Editing a minibinder against a Streptosporangium TetR-like protein

The target is a TetR-like C-terminal domain-containing protein from an unclassified Streptosporangium.

Target sequence: MTIRHPTKDDLLMAALEHARAPDMDAAPAGQSIDELTSSIAELFSRPRFRTLMARVIGASVDYPKLVTAYTERYLQPRLNALAQIAQQAIDAGHLPPDTDPSVIQDILASSIGSVLLQHAEDVTAAQLERRLRILLHHIGYQP

Starting binder, 64 residues: MKMTKKEKLKKLKKVVAKELAEKGKIKDENGNPPDFTDKELPELYFIYKLFKTDEEIEEIIKKV

Here is the predicted structure of the unmutated complex.
């Protein structure tokens, strides 16, 4: 039997999980760029979700270890899944063959960051989806 | 009736310790919930503010 001593990080991770569930357990869903784009647009049209992301980004100054833990636990797996879907789209000819799949997540993340900074008021899922699809079109995405 | 930030933080420490013990994730050497009473955990209040309104936090700590 291995006895594990509790740490401050263990406590903070448990707090993160408890505070997060179930109200904010939403995640982008889909198996294609089209489906993920629609799901991301819907999710980030929700004021509480935009507030969450803004607060996480803002916390990187004062609480960098907490932001890193949040990113590794909740954000990075979603970004990895997106990169895999982007690679599948490249392989299928829906994106230029020289596309770096990480660029897709950068474009989507930057667009969300821009929305948080430039459009602090409500924005609809349709408006977000239109913006994301314009960006995807400019990088050569063909559904 | 109105709780200070310090009092809210103390109650949040108890909530998290209970959660750790109930979920079987972390226990002290004696199998009890960990005691973080003397630890400075300003991140704890911030963590709950990521997801919850002030009113929701008040409801959570009232249950402890």

All structures and effects on binding are a model's predictions, not measured results.

1. Problem: Is the I26->V + P34->G + E43->L + L44->D variant predicted to bind better than the parent sequence? Solution: No, far more poorly, and it cannot be placed reliably on the target. In the parent, binder loop residues I26 and P34 rest against target P6. In the binder's second helix, E43 forms a salt bridge with target K8, and L44 grazes target L12 and A15. Removing that bridge and putting a charge beside nonpolar residues could both hurt, but no edit is isolated.

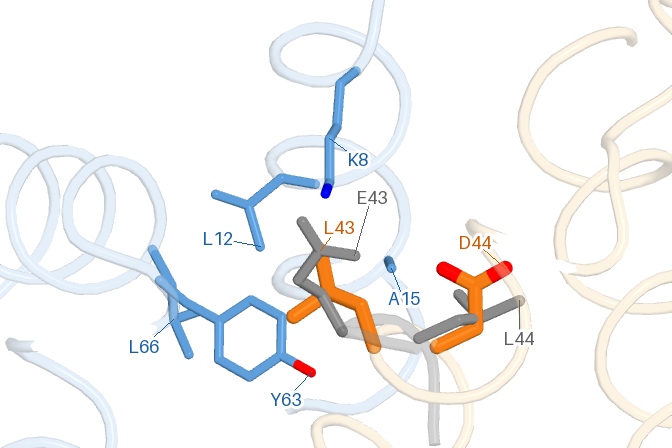
E43->L and L44->D near target K8, L12, A15 and Y63, with old side chains gray, new ones orange and target residues blue. Throughout, dashed lines are the polar contacts of just the one model drawn; the discussion ignores those that don't recur across predictions.

2. Problem: Is V15->S + E43->Y + Y48->H + K52->N harmful or helpful to the modelled complex? Solution: Harmful, with no dependable binding geometry. The edits replace binder V15, which skims target H18, and the side chains behind several polar links: binder E43 to target K8, binder Y48 to target H18, and binder K52 to target D23. Any of these may contribute.

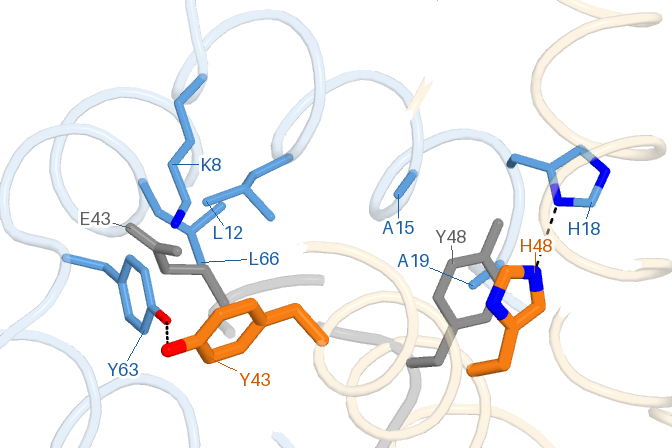
Y48->H and E43->Y with target K8, L12, H18, A19 and Y63.

3. Problem: Categorise L50->D by its predicted effect on affinity. Solution: Affinity-reducing, and the binder's position becomes uncertain. L50, in the binder's second helix, lies against target L52 and R55. Aspartate might seem a good partner for the arginine, but the site probably needs nonpolar bulk more, since shielding a charge from water is costly.

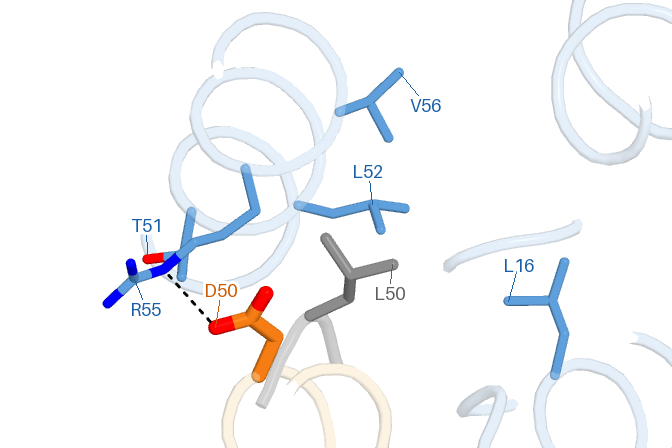
L50->D beside target L52, R55 and V56.

4. Problem: Should the L20->E variant be a better binder than the parent sequence? Solution: No, they are predicted to be on par. Position 20, in the binder's first helix, touches target A14 with either side chain. Binder E19 gains a hydrogen bond to target H18, while binder V16 and L41 lose target L11, so gains and losses may cancel. The edit is not kept.

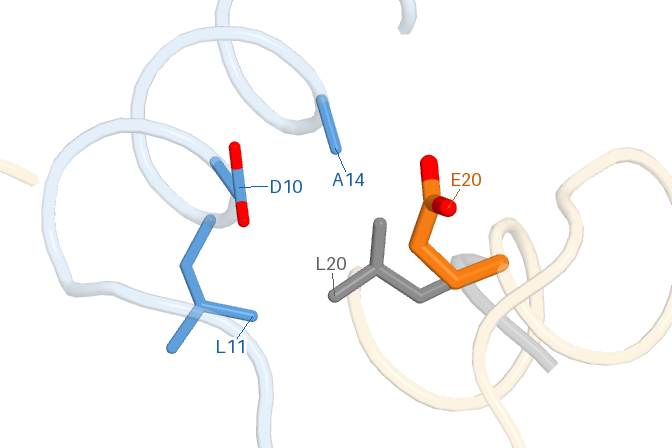
L20->E near target D10, L11 and A14.

5. Problem: Is F36->Q + E40->I + Y48->F + F51->M expected to harm or help the complex? Solution: It is very harmful, leaving no trustworthy arrangement of the chains. In the parent, the binder loop sets F36 against target L11 and E40 lightly against target K8. Binder Y48 hydrogen-bonds to target H18, and binder F51 nestles among target L16, A19, R20, M24, L52 and Y70. Losing the rings at 36 and 51 and the hydroxyl at 48 plausibly adds up.

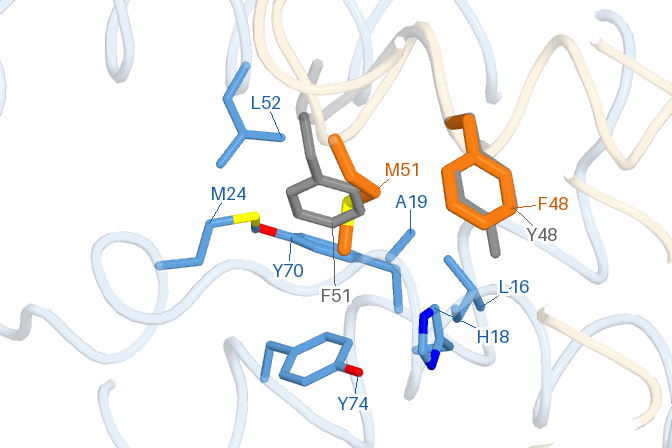
F51->M and Y48->F with target L16, H18, A19, M24, L52 and Y70.

6. Problem: How does E29->K + F51->P classify for predicted affinity? Solution: Strongly affinity-reducing, and the model finds no convincing fit. Binder E29, in a loop, originally hydrogen-bonds to target H5. Binder F51 supplies both a large ring and a backbone hydrogen bond to target R48. Proline cannot fill the same space and tends to distort helices, making it a likely culprit, though the charge reversal at 29 may also matter.

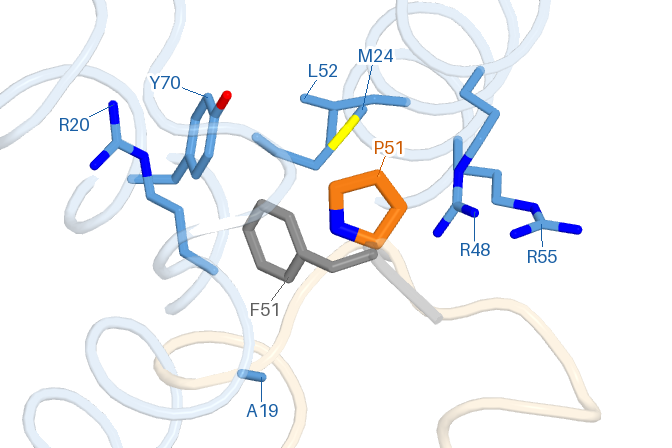
F51->P near target A19, R20, M24, R48 and L52, with the variant laid onto the earlier design's pose.

7. Problem: Does the model make the V15->I variant a better binder than the parent sequence? Solution: No, they are about level. The extra carbon in the binder's first helix turns a glancing touch on target H18 into a firmer one, and binder K27 picks up target M1. These additions apparently count for little, and valine stays.

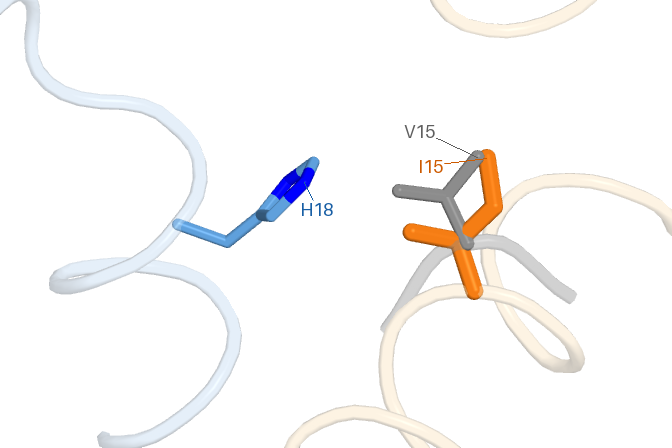
V15->I beside target H18.

8. Problem: Is E43->R harmful or helpful to predicted binding? Solution: Harmful, and no reliable placement emerges. Binder E43 pairs with target K8 while leaning on target L12 and Y63. Arginine would put a positive charge beside that lysine. This suggests that the salt bridge matters, in keeping with the leucine and tyrosine variants at this position.

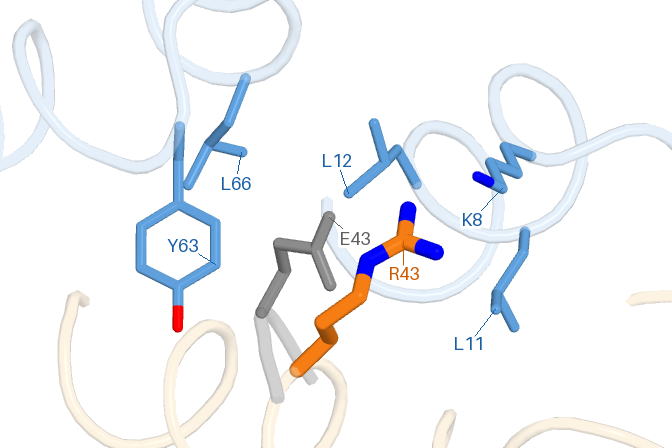
E43->R with target K8, L11, L12, Y63 and L66.

9. Problem: Categorise the expected effect of F51->Y on affinity. Solution: Affinity-enhancing. The binder's ring keeps target A19, R20, M24 and L52, gives up target L16 and Y70, and reaches target A21 and D25. It now hydrogen-bonds to D25, and the backbone bond to target R48 survives. The added hydroxyl probably suits the polar rim of this mostly nonpolar site, outweighing a lost salt bridge between binder E56 and target R48. This variant becomes the parent sequence.

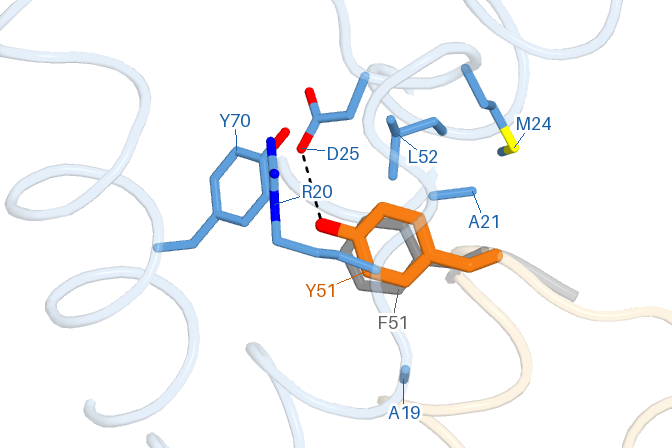
F51->Y among target A19, R20, A21, M24, D25 and L52.

10. Problem: Is the F46->Y + L50->M variant predicted to be a better binder than the parent sequence? Solution: Yes, it is the better binder. Both edits lie in the binder's second helix. Y46 retains the ring's contacts with target R55, A59, Y63 and L66 and adds a hydrogen bond to the backbone of R55. The flexible M50 keeps target L52 and trades target R55 and V56 for Y70. Either edit could drive the gain, and both are carried forward.

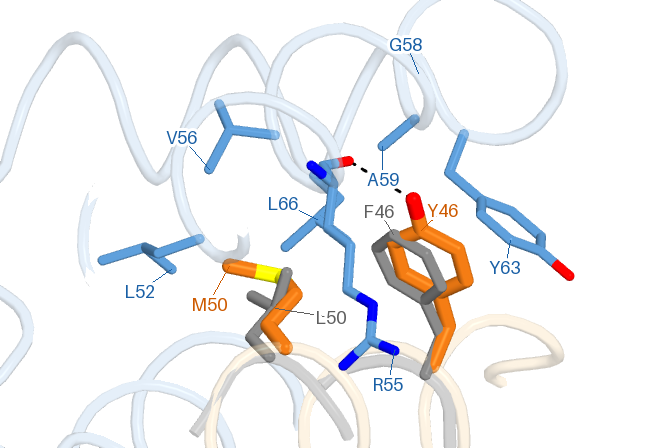
F46->Y and L50->M with target L52, R55, V56, A59, Y63 and L66.

11. Problem: Would I26->L + F36->R + Y46->L + K52->F harm or help the modelled complex? Solution: It does great harm, and the binding geometry becomes unreliable. Leucine at binder position 46 lacks both the ring and the hydroxyl, and arginine at 36 brings a charge to a site bordered by target P6, D10 and L11. Binder I26 and K52, which touch target D10 and A19 respectively, change too, so the cause is unresolved.

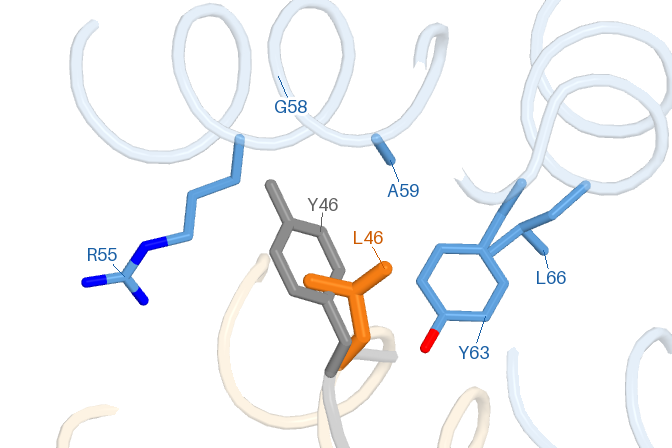
Y46->L near target R55, A59, Y63 and L66.

12. Problem: Which predicted affinity category fits K27->G + L44->V? Solution: Affinity-reducing. V44, in the binder's second helix, sits more firmly on target A15 than leucine does. In the loop, however, binder G27 loses target M1 and the backbone hydrogen bond to target T2, only brushing target I3 and R4. Binder G24 and K25 lose their backbone bonds too. Glycine may loosen the loop's pairing with the target's N-terminus, although it is not tested alone.

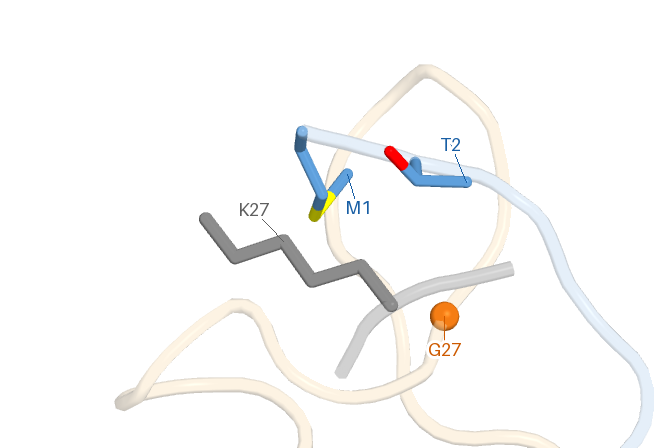
K27->G beside target M1 and T2.

13. Problem: Is the A17->G + K39->D variant expected to outperform the parent sequence? Solution: No, it is a far poorer binder in the model. Position 17, in the binder's first helix, has no lasting target contact either way. Binder K39, in the loop, touches target T7 and K8, whereas D39 finds no stable partner. Binder V16 also loses target L11 and A14. The binder appears to shift, perhaps partly because glycine makes the helix less rigid.

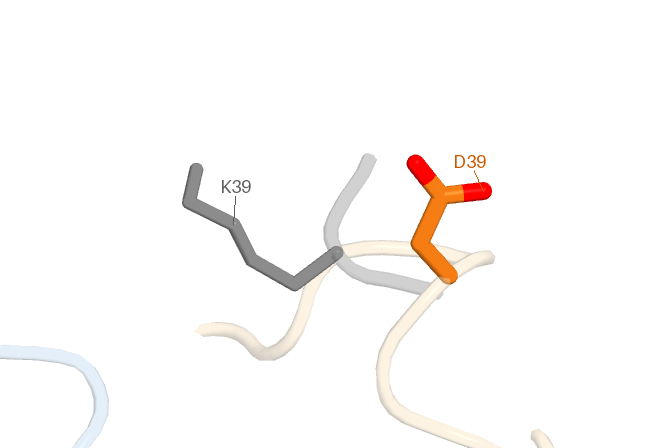
K39->D, with the old binder laid onto the new pose and no target residue close enough to draw.

14. Problem: Is E29->D + K39->D predicted to be harmful or helpful? Solution: Harmful. Binder D39 again lacks the lysine's contacts with target T7 and K8, and position 29 only skims the target before and after. Binder G24 and K25 lose backbone hydrogen bonds to target M1 and T2, which suggests a looser loop. The parent sequence stands.

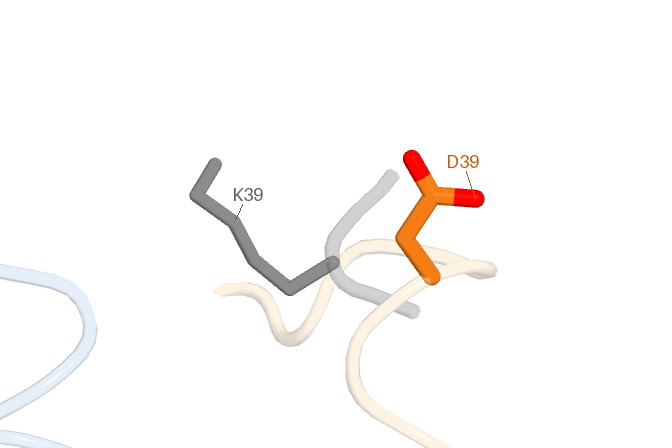
K39->D, shown with the old binder superposed on the new pose and no target residue within drawing range.

15. Problem: Categorise A17->G + E29->D + F36->L + K39->D by predicted affinity. Solution: Affinity-enhancing. Binder L36 keeps target P6 and L11 but releases D10. Binder D39 now hydrogen-bonds to target H5 and touches L11, while binder G17 and D29 make little or no contact. In the first helix, binder L20 gains target P6. The smaller residue at 36 may let the loop settle differently, but it is never tested alone, and G17 and D29 also appear together for the first time. The gain belongs to the combination, which becomes the parent sequence.

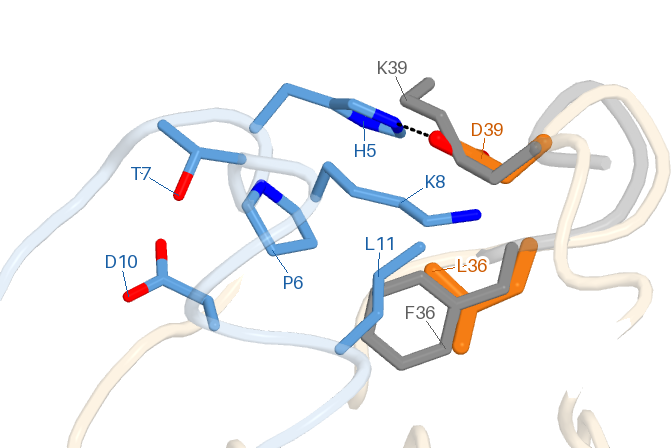
K39->D and F36->L with target H5, P6, T7, K8, D10 and L11.

16. Problem: Does the K25->I + D39->E + Y48->F + Y51->F variant beat the parent sequence in predicted binding? Solution: No, it is much poorer. Binder F48 and F51 still lie against the target, but without hydroxyls they lose the hydrogen bonds to target H18 and D25. The longer binder E39 loses target H5, and binder I25 exchanges a backbone bond with target T2 for contact with D10. The retained nonpolar contacts apparently cannot make up for these polar losses.

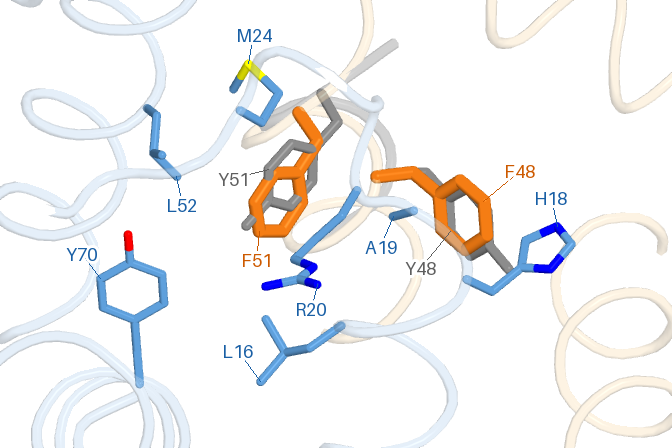
Y51->F and Y48->F with target L16, H18, A19, R20, M24 and L52.

17. Problem: Is L20->F harmful or helpful to the computed complex? Solution: Very harmful. In this parent, binder L20 fits against target P6, D10 and A14. Phenylalanine keeps A14 but meets target L11 in place of the others, and binder K25 loses its backbone bond to target T2. The ring is probably too bulky for the leucine's niche and displaces the neighbouring loop.

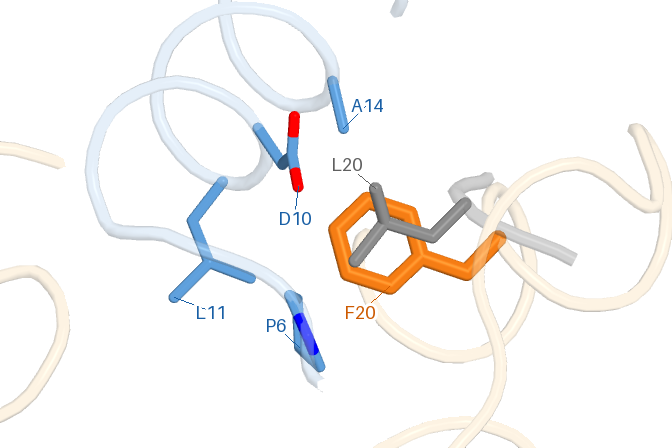
L20->F among target P6, D10, L11 and A14.

18. Problem: How should L20->K be categorised for predicted affinity? Solution: Strongly affinity-reducing. The lysine forms a salt bridge with target E17 but leaves target P6 and D10, and binder V15 and E19 lose target H18. The new bridge seemingly fails to repay the lost fit. Glutamate is tolerated here in the starting binder, perhaps because L20 touches only target A14 in that design and has less to lose.

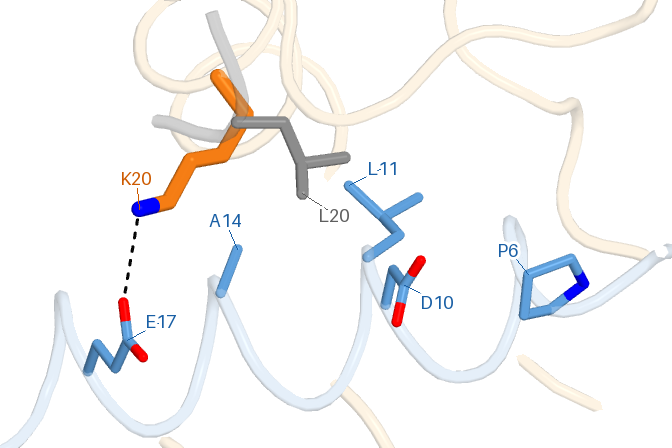
L20->K with target P6, D10, A14 and E17.

19. Problem: Is the D39->M + K49->Y variant a better predicted binder than the parent sequence? Solution: No, it is far poorer. Y49, in the binder's second helix, removes a positive charge near target R55, keeps the backbone bond to it and adds another hydrogen bond. Binder M39 retains target L11 but loses H5, and binder L20 loses target D10. The damage may start at 39, though the two edits cannot be separated.

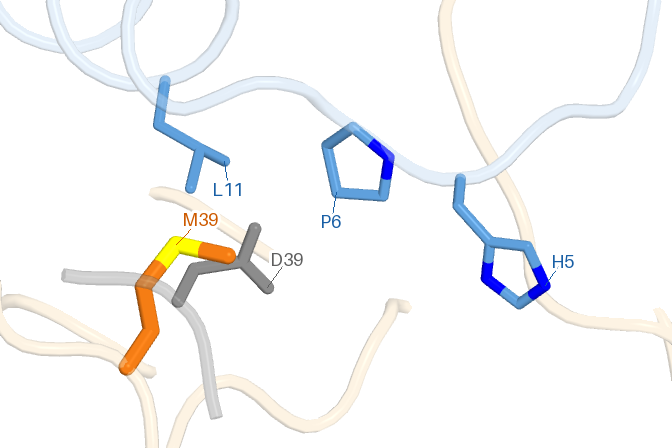
D39->M near target H5, P6 and L11.

The best design overall is variant 15, predicted to bind far better than the starting binder. It carries A17->G + E29->D + F36->L + K39->D + F46->Y + L50->M + F51->Y.

Final sequence: MKMTKKEKLKKLKKVVGKELAEKGKIKDDNGNPPDLTDDELPELYYIYKMYKTDEEIEEIIKKV

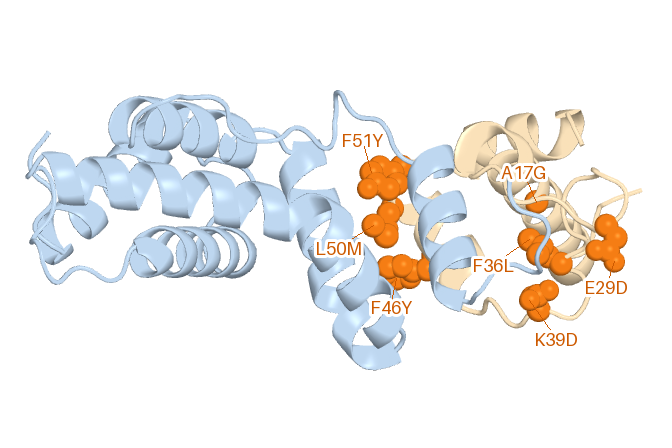
The final complex, with the target pale blue, the binder pale orange and side chains that differ from the start as orange spheres.

The predictions favor a binder whose second helix combines nonpolar contact with well-placed hydrogen bonds. Tyrosine suits binder positions 46, 48 and 51, bonding to the target's R55 backbone, H18 and D25 respectively, though only the benefit at 51 is isolated. Binder position 43 favors glutamate opposite target K8. Binder I47 covers target A15, L16 and L66, and position 50 suits a nonpolar side chain such as methionine beside target L52.

Around the target's N-terminal end, the predictions favor leucine at binder position 20 and backbone pairing of binder K25 and K27 with target T2. Binder L36 beside target P6 and L11 goes with D39 bonded to target H5, but that aspartate is favored only within the full combination.

The predictions argue against arginine at binder position 43, aspartate at 50, and phenylalanine or lysine at 20. Variants that remove the rings at 46 or 51, or put glycine at 27, also fare worse, although always alongside other edits.